# Fitting a Minibinder to an ACT Domain Protein

The surface this binder covers is built from β-strands, their adjoining loops and the start of a helix. It offers a hydrophobic patch of isoleucine, proline and methionine, a tyrosine that can both pack and hydrogen bond, and a border of positively charged arginines. It belongs to the target, an amino acid-binding ACT domain protein from Spirochaetales.

Target sequence: MKQQVLVTAVGKDRIGIVDDLSKEILDRSCNIEESRMALLGGDFAILLLISGPADRLARLIKDKNLLENRLQLTIQMGYTAASPNTINAIPYILESSSLDTPGIVHSVSTVLRRYGINITDLETNTESAPMTGAPLFIIKAQLLIPTDVSIISLRKELEELELNYNLDLRLRPAM

Starting minibinder, 72 residues: QPPEPFVPTNDPDEIYRNVFGGKPPDPPELDWFVEEDDDDLEYFLEVDHEGRHFAFQLTTEDALEAAVAKLQ

In silico complex, binder last:
């Protein structure tokens, strides 16, 4: 079981920040296994899952303050380990759109929590409706739905959310 | 071999065996739907049976109809 480090970094957006950060990791004989990055407002945020020899990972962590100063980022680092796979789950994609209604993310996530469903990726944004220009709130989520969850019961509860919150919601298996 | 929880297949016999394991069962609950993706339609069949959920992806309406008929 290999040991890994989760790196989180936040700072002002600039050209070359991903290249600079990845070079610092490569120079320390570490490898980027997974990453997620977003520009939100004027800020850059990235999550990195890093692997490497134990002594190299320890050196990377020791250099946190050096990297913060060199890259002008706020950085956190912590050891983590690969989670055991959820063996009996099906990946799903959930997409929804609605007019501006507060609490929709909470309402959807509450149903998912009640069914023991893991959300593995979540993105939300606001778009303009094609016909009216009104703001649409968009949710895109990747889910792992356990095989012992009744999918038909889940879909009935999600239909109730659609009616109660005037949502357009789609749920489909992935891959 | 344990049944696969997500199977791309058009074969209604494979779907039947994956869901039922060769014995006549209580009727499963079924749901199906169609998704449009650019140039093509994608067909999905979802099954709840004996506390387990299965999903199948099919490429044609005829395959979906055959699978539904096979399961009831």
């Amino acid at each position: 079981m290999k040991q890994q480090v989760l790196v989180t970094a936040v700072g002002k957006d600039r050209i070359g920040i991903v290249d600079d950060l990845s070079k610092e990791i490569l120079d320390r004989s570490c490898n980027i296994e997974e990453s997620r990055m977003a520009l939100l407002g004027g800020d850059f945020a990235i999550l990195l899952l890093i692997s490497g020899p134990a002594d190299r990972l320890a050196r990377l962590i020791k250099d946190k303050n050096l990297l913060e100063n060199r890259l002008q980022l706020t950085i956190q680092m912590g050891y983590t380990a690969a989670s055991p796979n959820t063996i009996n789950a099906i990946p799903y994609i959930l997409e929804s759109s609605s007019l501006d209604t507060p609490g929709i993310v909470h309402s959807v996530s509450t149903v998912l929590r009640r069914y023991g469903i893991n959300i593995t990726d979540l993105e939300t944004n606001t778009e303009s409706a094609p016909m009216t220009g009104a703001p649409l709130f968009i949710i895109k989520a990747q889910l792992l739905i356990p095989t012992d969850v009744s999918i038909i019961s889940l879909r009935k509860e999600l239909e109730e959310l659609e009616l109660n919150y005037n949502l357009d919601l789609r749920l489909r298996p992935a891959m | 071999q344990p049944p696969e929880p997500f199977v791309p297949t058009n074969d209604p016999d494979e779907i039947y065996r994956n869901v039922f394991g060769g014995k006549p069962p209580d009727p499963p609950e079924l749901d199906w739907f169609v998704e449009e993706d650019d140039d093509d339609l994608e067909y999905f069949l979802e099954v709840d049976h004996e506390g387990r959920h299965f999903a199948f992806q099919l490429t044609t309406e005829d395959a979906l109809e055959a699978a539904v008929a096979k399961l009831q």

The binder meets this surface mainly with its own strands. F6, in strand 1, lies against target I90, P173, A174 and M175. F33 and E35 in strand 2, along with E42 in strand 3, face the target's arginines. Strand 3 continues through F44, E46 and D48 toward the target helix, and strand 4 sets H53 among target I90, Y92, I145 and I151.

All structures and effects on binding described here are computed rather than measured, so they may be mistaken. Each mutant is compared with the template, the best design up to that point, and replaces it only if predicted to bind better.

## The rim of the interface

In terms of predicted binding, R52→N is neither a gain nor a loss relative to the template. Binder position 52, in strand 4, only grazes target T147 with either side chain, which suggests that the length and charge of arginine add little here. Neighboring binder H53 loses its packing against target Y92 without evident cost. The template keeps R52.

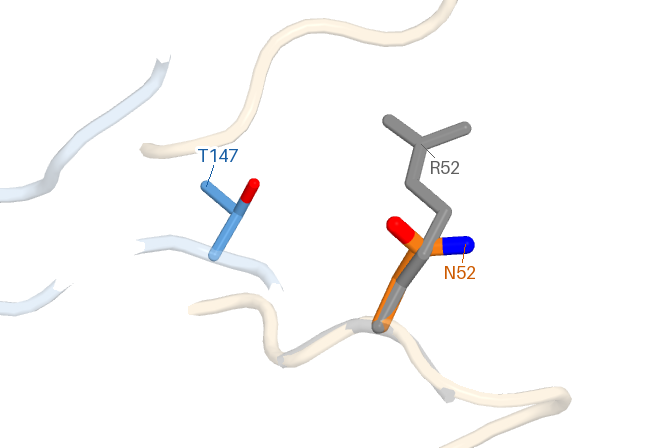
R52→N beside target T147, with the old side chain in gray, the new one in orange and target residues in blue. Only one of the repeated predictions is pictured each time, with dashes for its possible hydrogen bonds; the description keeps to bonds found in a majority of the models.

In simulations of the complex, the E35→D mutant is predicted to bind as favorably as the template. Binder E35 forms a salt bridge with target R170 and rests against R172, whereas the shorter aspartate pairs its charge with both. Elsewhere, binder F44 gains packing against target R172, while binder H53 loses its hydrogen bond and packing with target Y92. These changes may offset one another, and E35 stays.

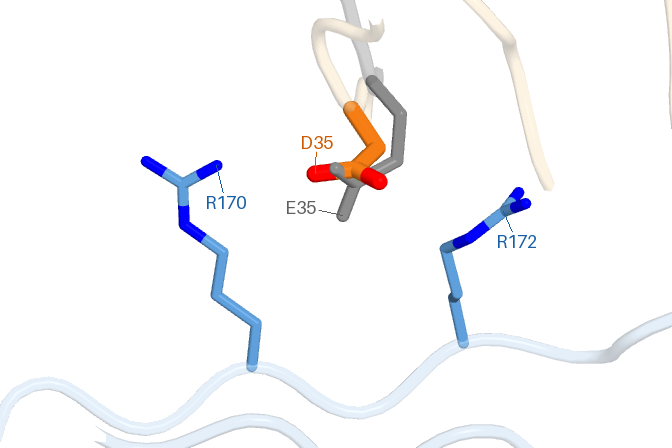
E35→D with target R170 and R172.

## The central strands and the target helix

Judged against the template, E46→P is predicted to weaken binding. Binder E46, in strand 3, hydrogen bonds to target Y92, lies against Y92 and I151, and forms a salt bridge with R155. The proline mutant cannot be placed reliably on the target. Proline removes the carboxylate and also the backbone NH used in strand pairing, so either lost contacts or a distorted strand could be responsible.

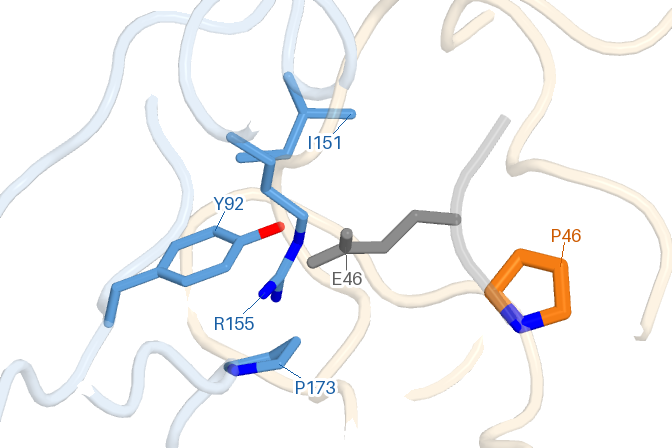
E46→P laid onto the template's pose, with target Y92, I151, R155 and P173.

For modelled binding, D48→I is a step backward from the template. Binder D48 hydrogen bonds to target S150 and to the backbone of I151 and I152, where the helix begins. The first turn of a helix exposes NH groups that suit a small, negatively charged acceptor. Isoleucine cannot cap a helix in this way, which probably explains why the mutant has no well-defined binding mode.

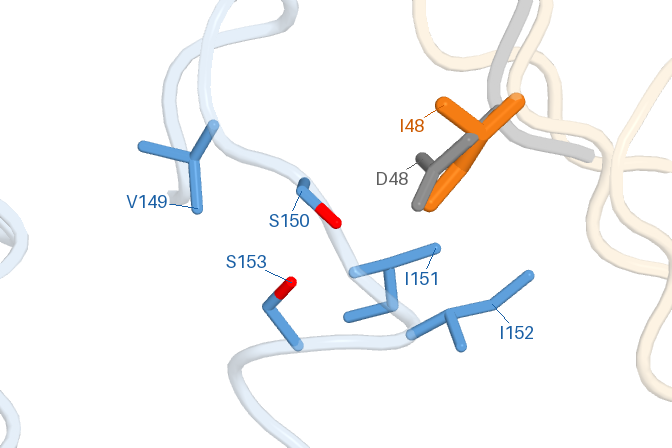
D48→I laid onto the template's pose, with target V149 through S153.

The F54→L mutant is expected to bind about as well as the template. Side chains alternate between the faces of a strand, and binder position 54 falls between H53 and A55, which both face the target. Phenylalanine and leucine alike merely brush target I90, so the exchange appears to matter little to the interface. F54 is retained.

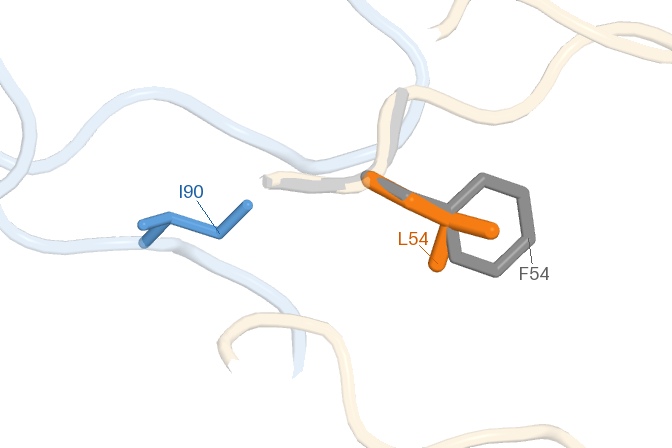
F54→L near target I90.

Compared with the template, F44→M confers diminished predicted binding. The ring of binder F44, in strand 3, rests on target P173, and with methionine the arrangement of the complex becomes uncertain. Aromatic faces pair well with proline rings. Methionine is also hydrophobic, but its flexible chain presumably makes a poor replacement for a flat, rigid surface.

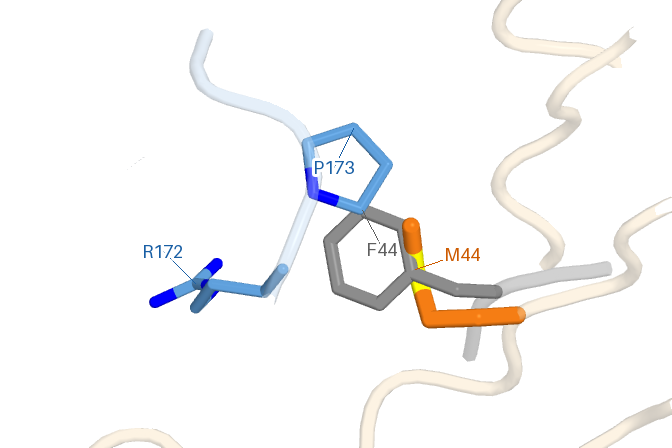
F44→M with target R172 and P173.

In computed binding, E46→Q falls behind the template. Glutamine has nearly the shape of glutamate and could in principle still hydrogen bond to target Y92, yet no dependable complex emerges. Because it also suits a strand, backbone distortion is an unlikely cause. The result points to the negative charge, and the salt bridge with target R155, as part of what binder E46 supplies.

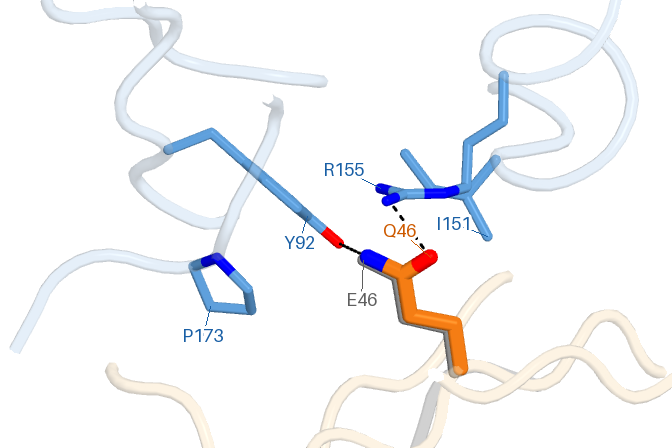
E46→Q with target Y92, I151, R155 and P173.

## Strand 2 and the target arginines

In complex with the target, the F33→H mutant is predicted to bind less favorably than the template. Binder F33 lies against target R155 and R172, while the histidine mutant has no clearly determined position on the target. Arginine offers an aliphatic stem and a flat cationic tip, both good partners for a phenyl ring. The smaller, more polar imidazole probably serves them less well.

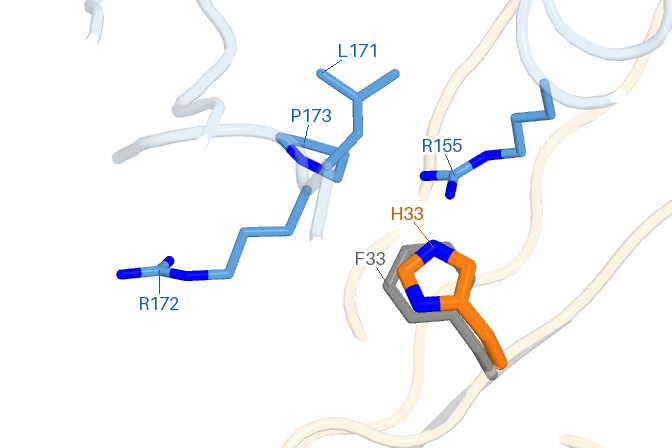
F33→H with target R155, L171, R172 and P173.

Judged against the template, D31→H confers improved predicted binding. Binder D31, in strand 2, scarcely reaches target I152 and R155. Histidine packs against both and hydrogen bonds to R155, and binder F44 gains contact with target R172. An aspartate near an arginine looks attractive on paper, but a ring that actually meets the surface seems to be worth more. H31 is carried forward in the new template.

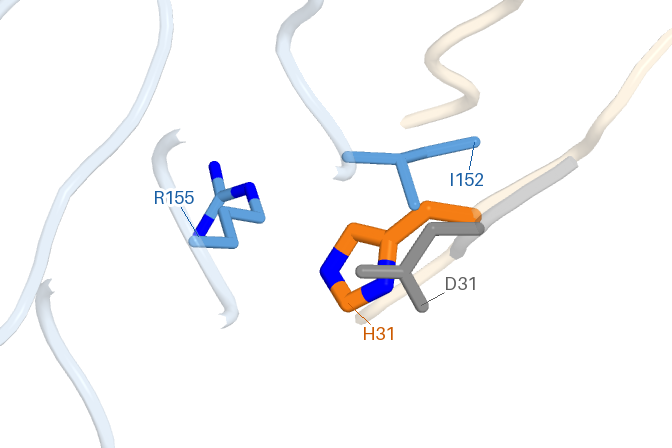
D31→H with target I152 and R155.

## Strand 1 and the target's C-terminus

In terms of predicted binding, P8→Q leaves the design level with the template. Proline and glutamine at this strand 1 position both lie against target M175, so an existing contact is simply replaced. Binder F44 also loses its packing against target R172, with no clear net effect. The template keeps P8.

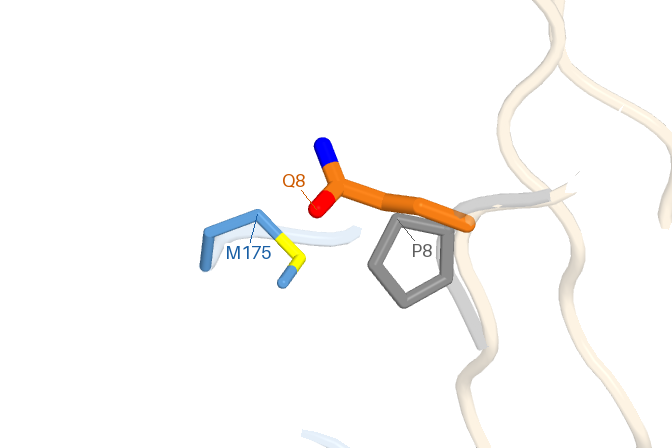
P8→Q beside target M175.

## Around target R155

In simulations, the E46→D mutant is predicted to bind less favorably than the template. Aspartate preserves the charge but is shorter by a methylene group, and the mutant has no trustworthy placement on the target. A likely reason is that its carboxylate cannot reach target Y92 and R155 together. Read alongside the glutamine mutant, this suggests that length and charge both matter.

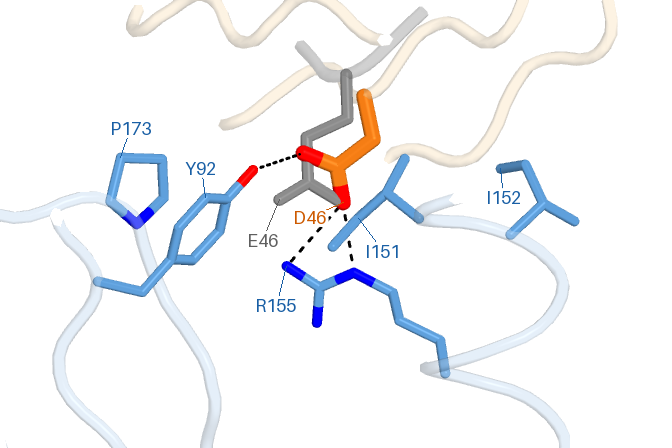
E46→D with target Y92, I151, I152 and R155.

Set against the template, E46→A is expected to diminish binding greatly. A methyl group can provide neither the hydrogen bond to target Y92 nor the salt bridge with R155, and it offers little surface to I151. The calculation yields no convincing complex. Losing charge and reach together plausibly accounts for the size of the drop.

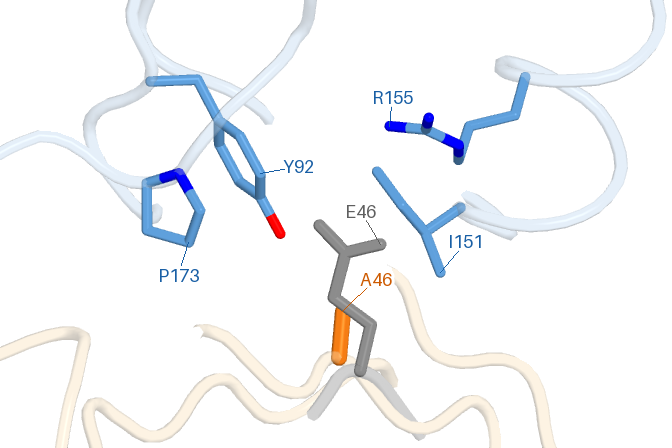
E46→A with target Y92, I151, R155 and P173.

For predicted binding, F33→H, now made alongside H31, is a large step backward from the template. The phenyl ring that lay against target R155 and R172 is gone, and again the binder's position is unresolved. The contact that binder H31 makes with R155 apparently cannot compensate. Histidine thus fares very differently at nearby sites facing the same arginine.

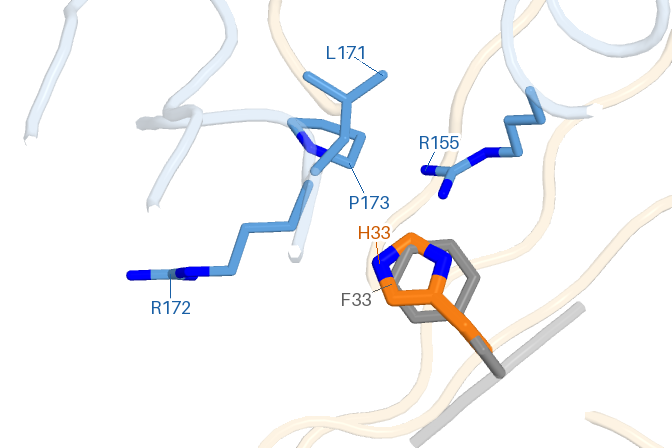
F33→H laid onto the template's pose, with target R155, L171, R172 and P173.

In the simulated complex, the F33→Y mutant is predicted to bind far less favorably than the template. Tyrosine retains the ring that meets target R155 and R172 and adds only a hydroxyl, yet no reliable binding mode results. The hydroxyl may crowd the site or be buried without a partner, although the contacts do not establish this. Both replacements tried at position 33 are more polar than phenylalanine.

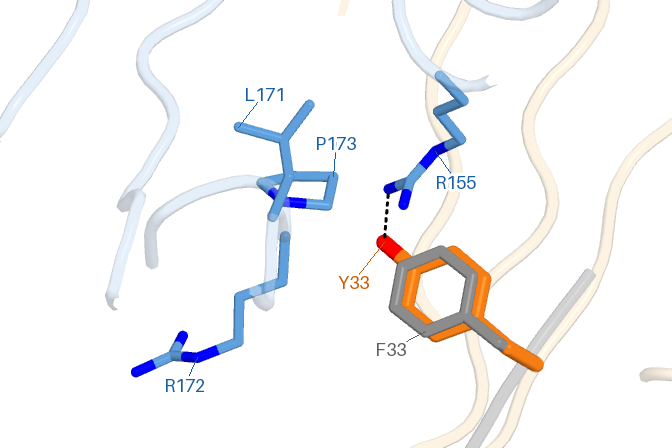
F33→Y with target R155, L171, R172 and P173.

## A binder loop and strands 1 and 2

Relative to the template, P25→S confers greatly improved predicted binding. Position 25 lies in a binder loop ahead of strand 2, and neither residue makes lasting contact with the target, so the contacts do not explain the gain. One possibility is that releasing proline's backbone constraint lets the strands settle more favorably. S25 joins H31 in the template.

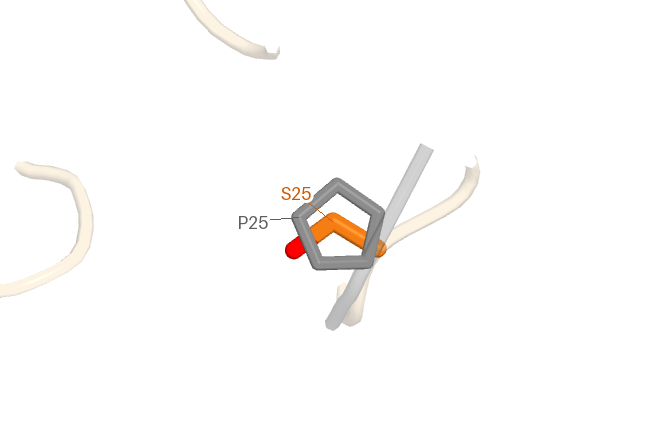
P25→S in the binder, with no target residue near enough to be drawn.

In terms of computed binding, F33→Y is a large step backward from this template too. Phenylalanine still rests against target R155 and R172, and the tyrosine mutant again cannot be positioned with confidence. Whatever S25 changes, it does not seem to make the hydroxyl acceptable, and F33 stays.

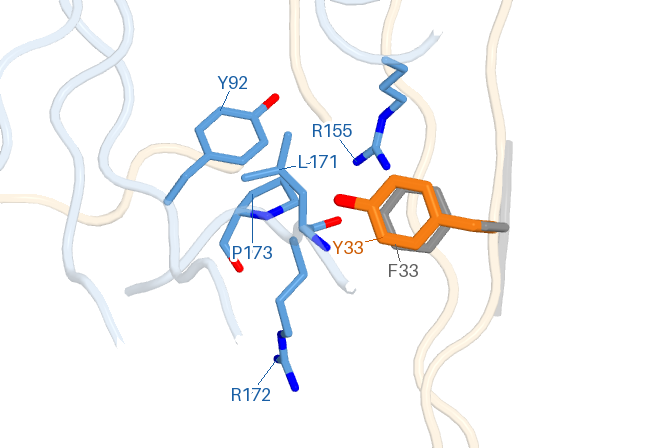
F33→Y laid onto the template's pose, with target Y92, R155, R172 and P173.

With S25 present, the P8→Q mutant is predicted to bind more favorably than the template. Here binder P8 has no persistent contact with the target, whereas glutamine reaches target M175. In the earlier template proline already touched M175, so the same substitution now adds a contact where before it replaced one. That difference may explain why a neutral change becomes useful. Q8 is carried forward.

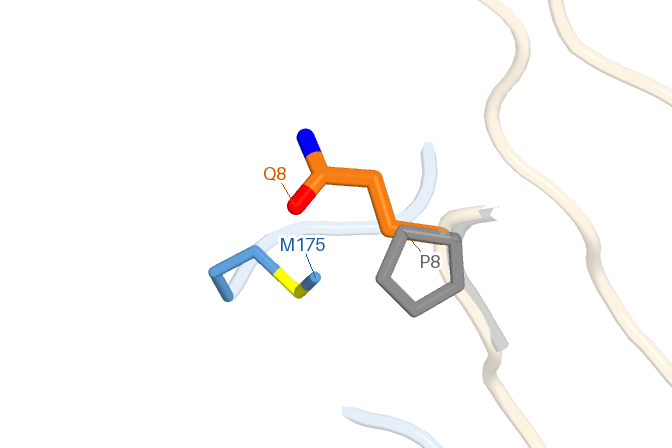
P8→Q with target M175.

## What the surface favors

The best design overall is P8→Q/P25→S/D31→H. It is predicted to bind far better than the starting design, and its interface is modelled with confidence.

Final sequence: QPPEPFVQTNDPDEIYRNVFGGKPSDPPELHWFVEEDDDDLEYFLEVDHEGRHFAFQLTTEDALEAAVAKLQ

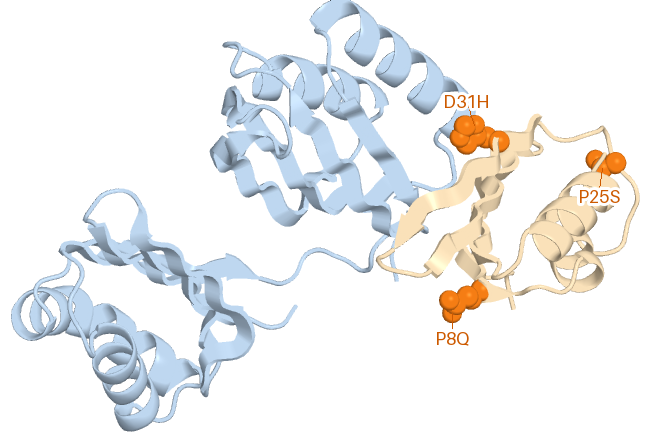
The whole final complex, with the target in pale blue, the binder in pale orange and the side chains of P8→Q/P25→S/D31→H as orange spheres.

The predictions favor a closely matched core on binder strands 2 and 3. They call for phenylalanine at 33 against target R155 and R172, phenylalanine at 44 on target P173, glutamate at 46 spanning target Y92 and R155, and aspartate at 48 capping the target helix. Binder F6 and H53 cover the hydrophobic patch around target I90, and binder E42 pairs with target R172, though no mutant tests these positions.

Around that core, the predictions favor side chains that reach underused surface: histidine at binder position 31 against target R155 and, once serine occupies loop position 25, glutamine at 8 against target M175. Binder position 35 accepts either acidic residue, 52 tolerates asparagine and 54 tolerates leucine. The changes to avoid are a more polar ring at 33, a flexible chain in place of the ring at 44, a hydrophobic replacement for the helix cap at 48, and any loss of charge or length at 46.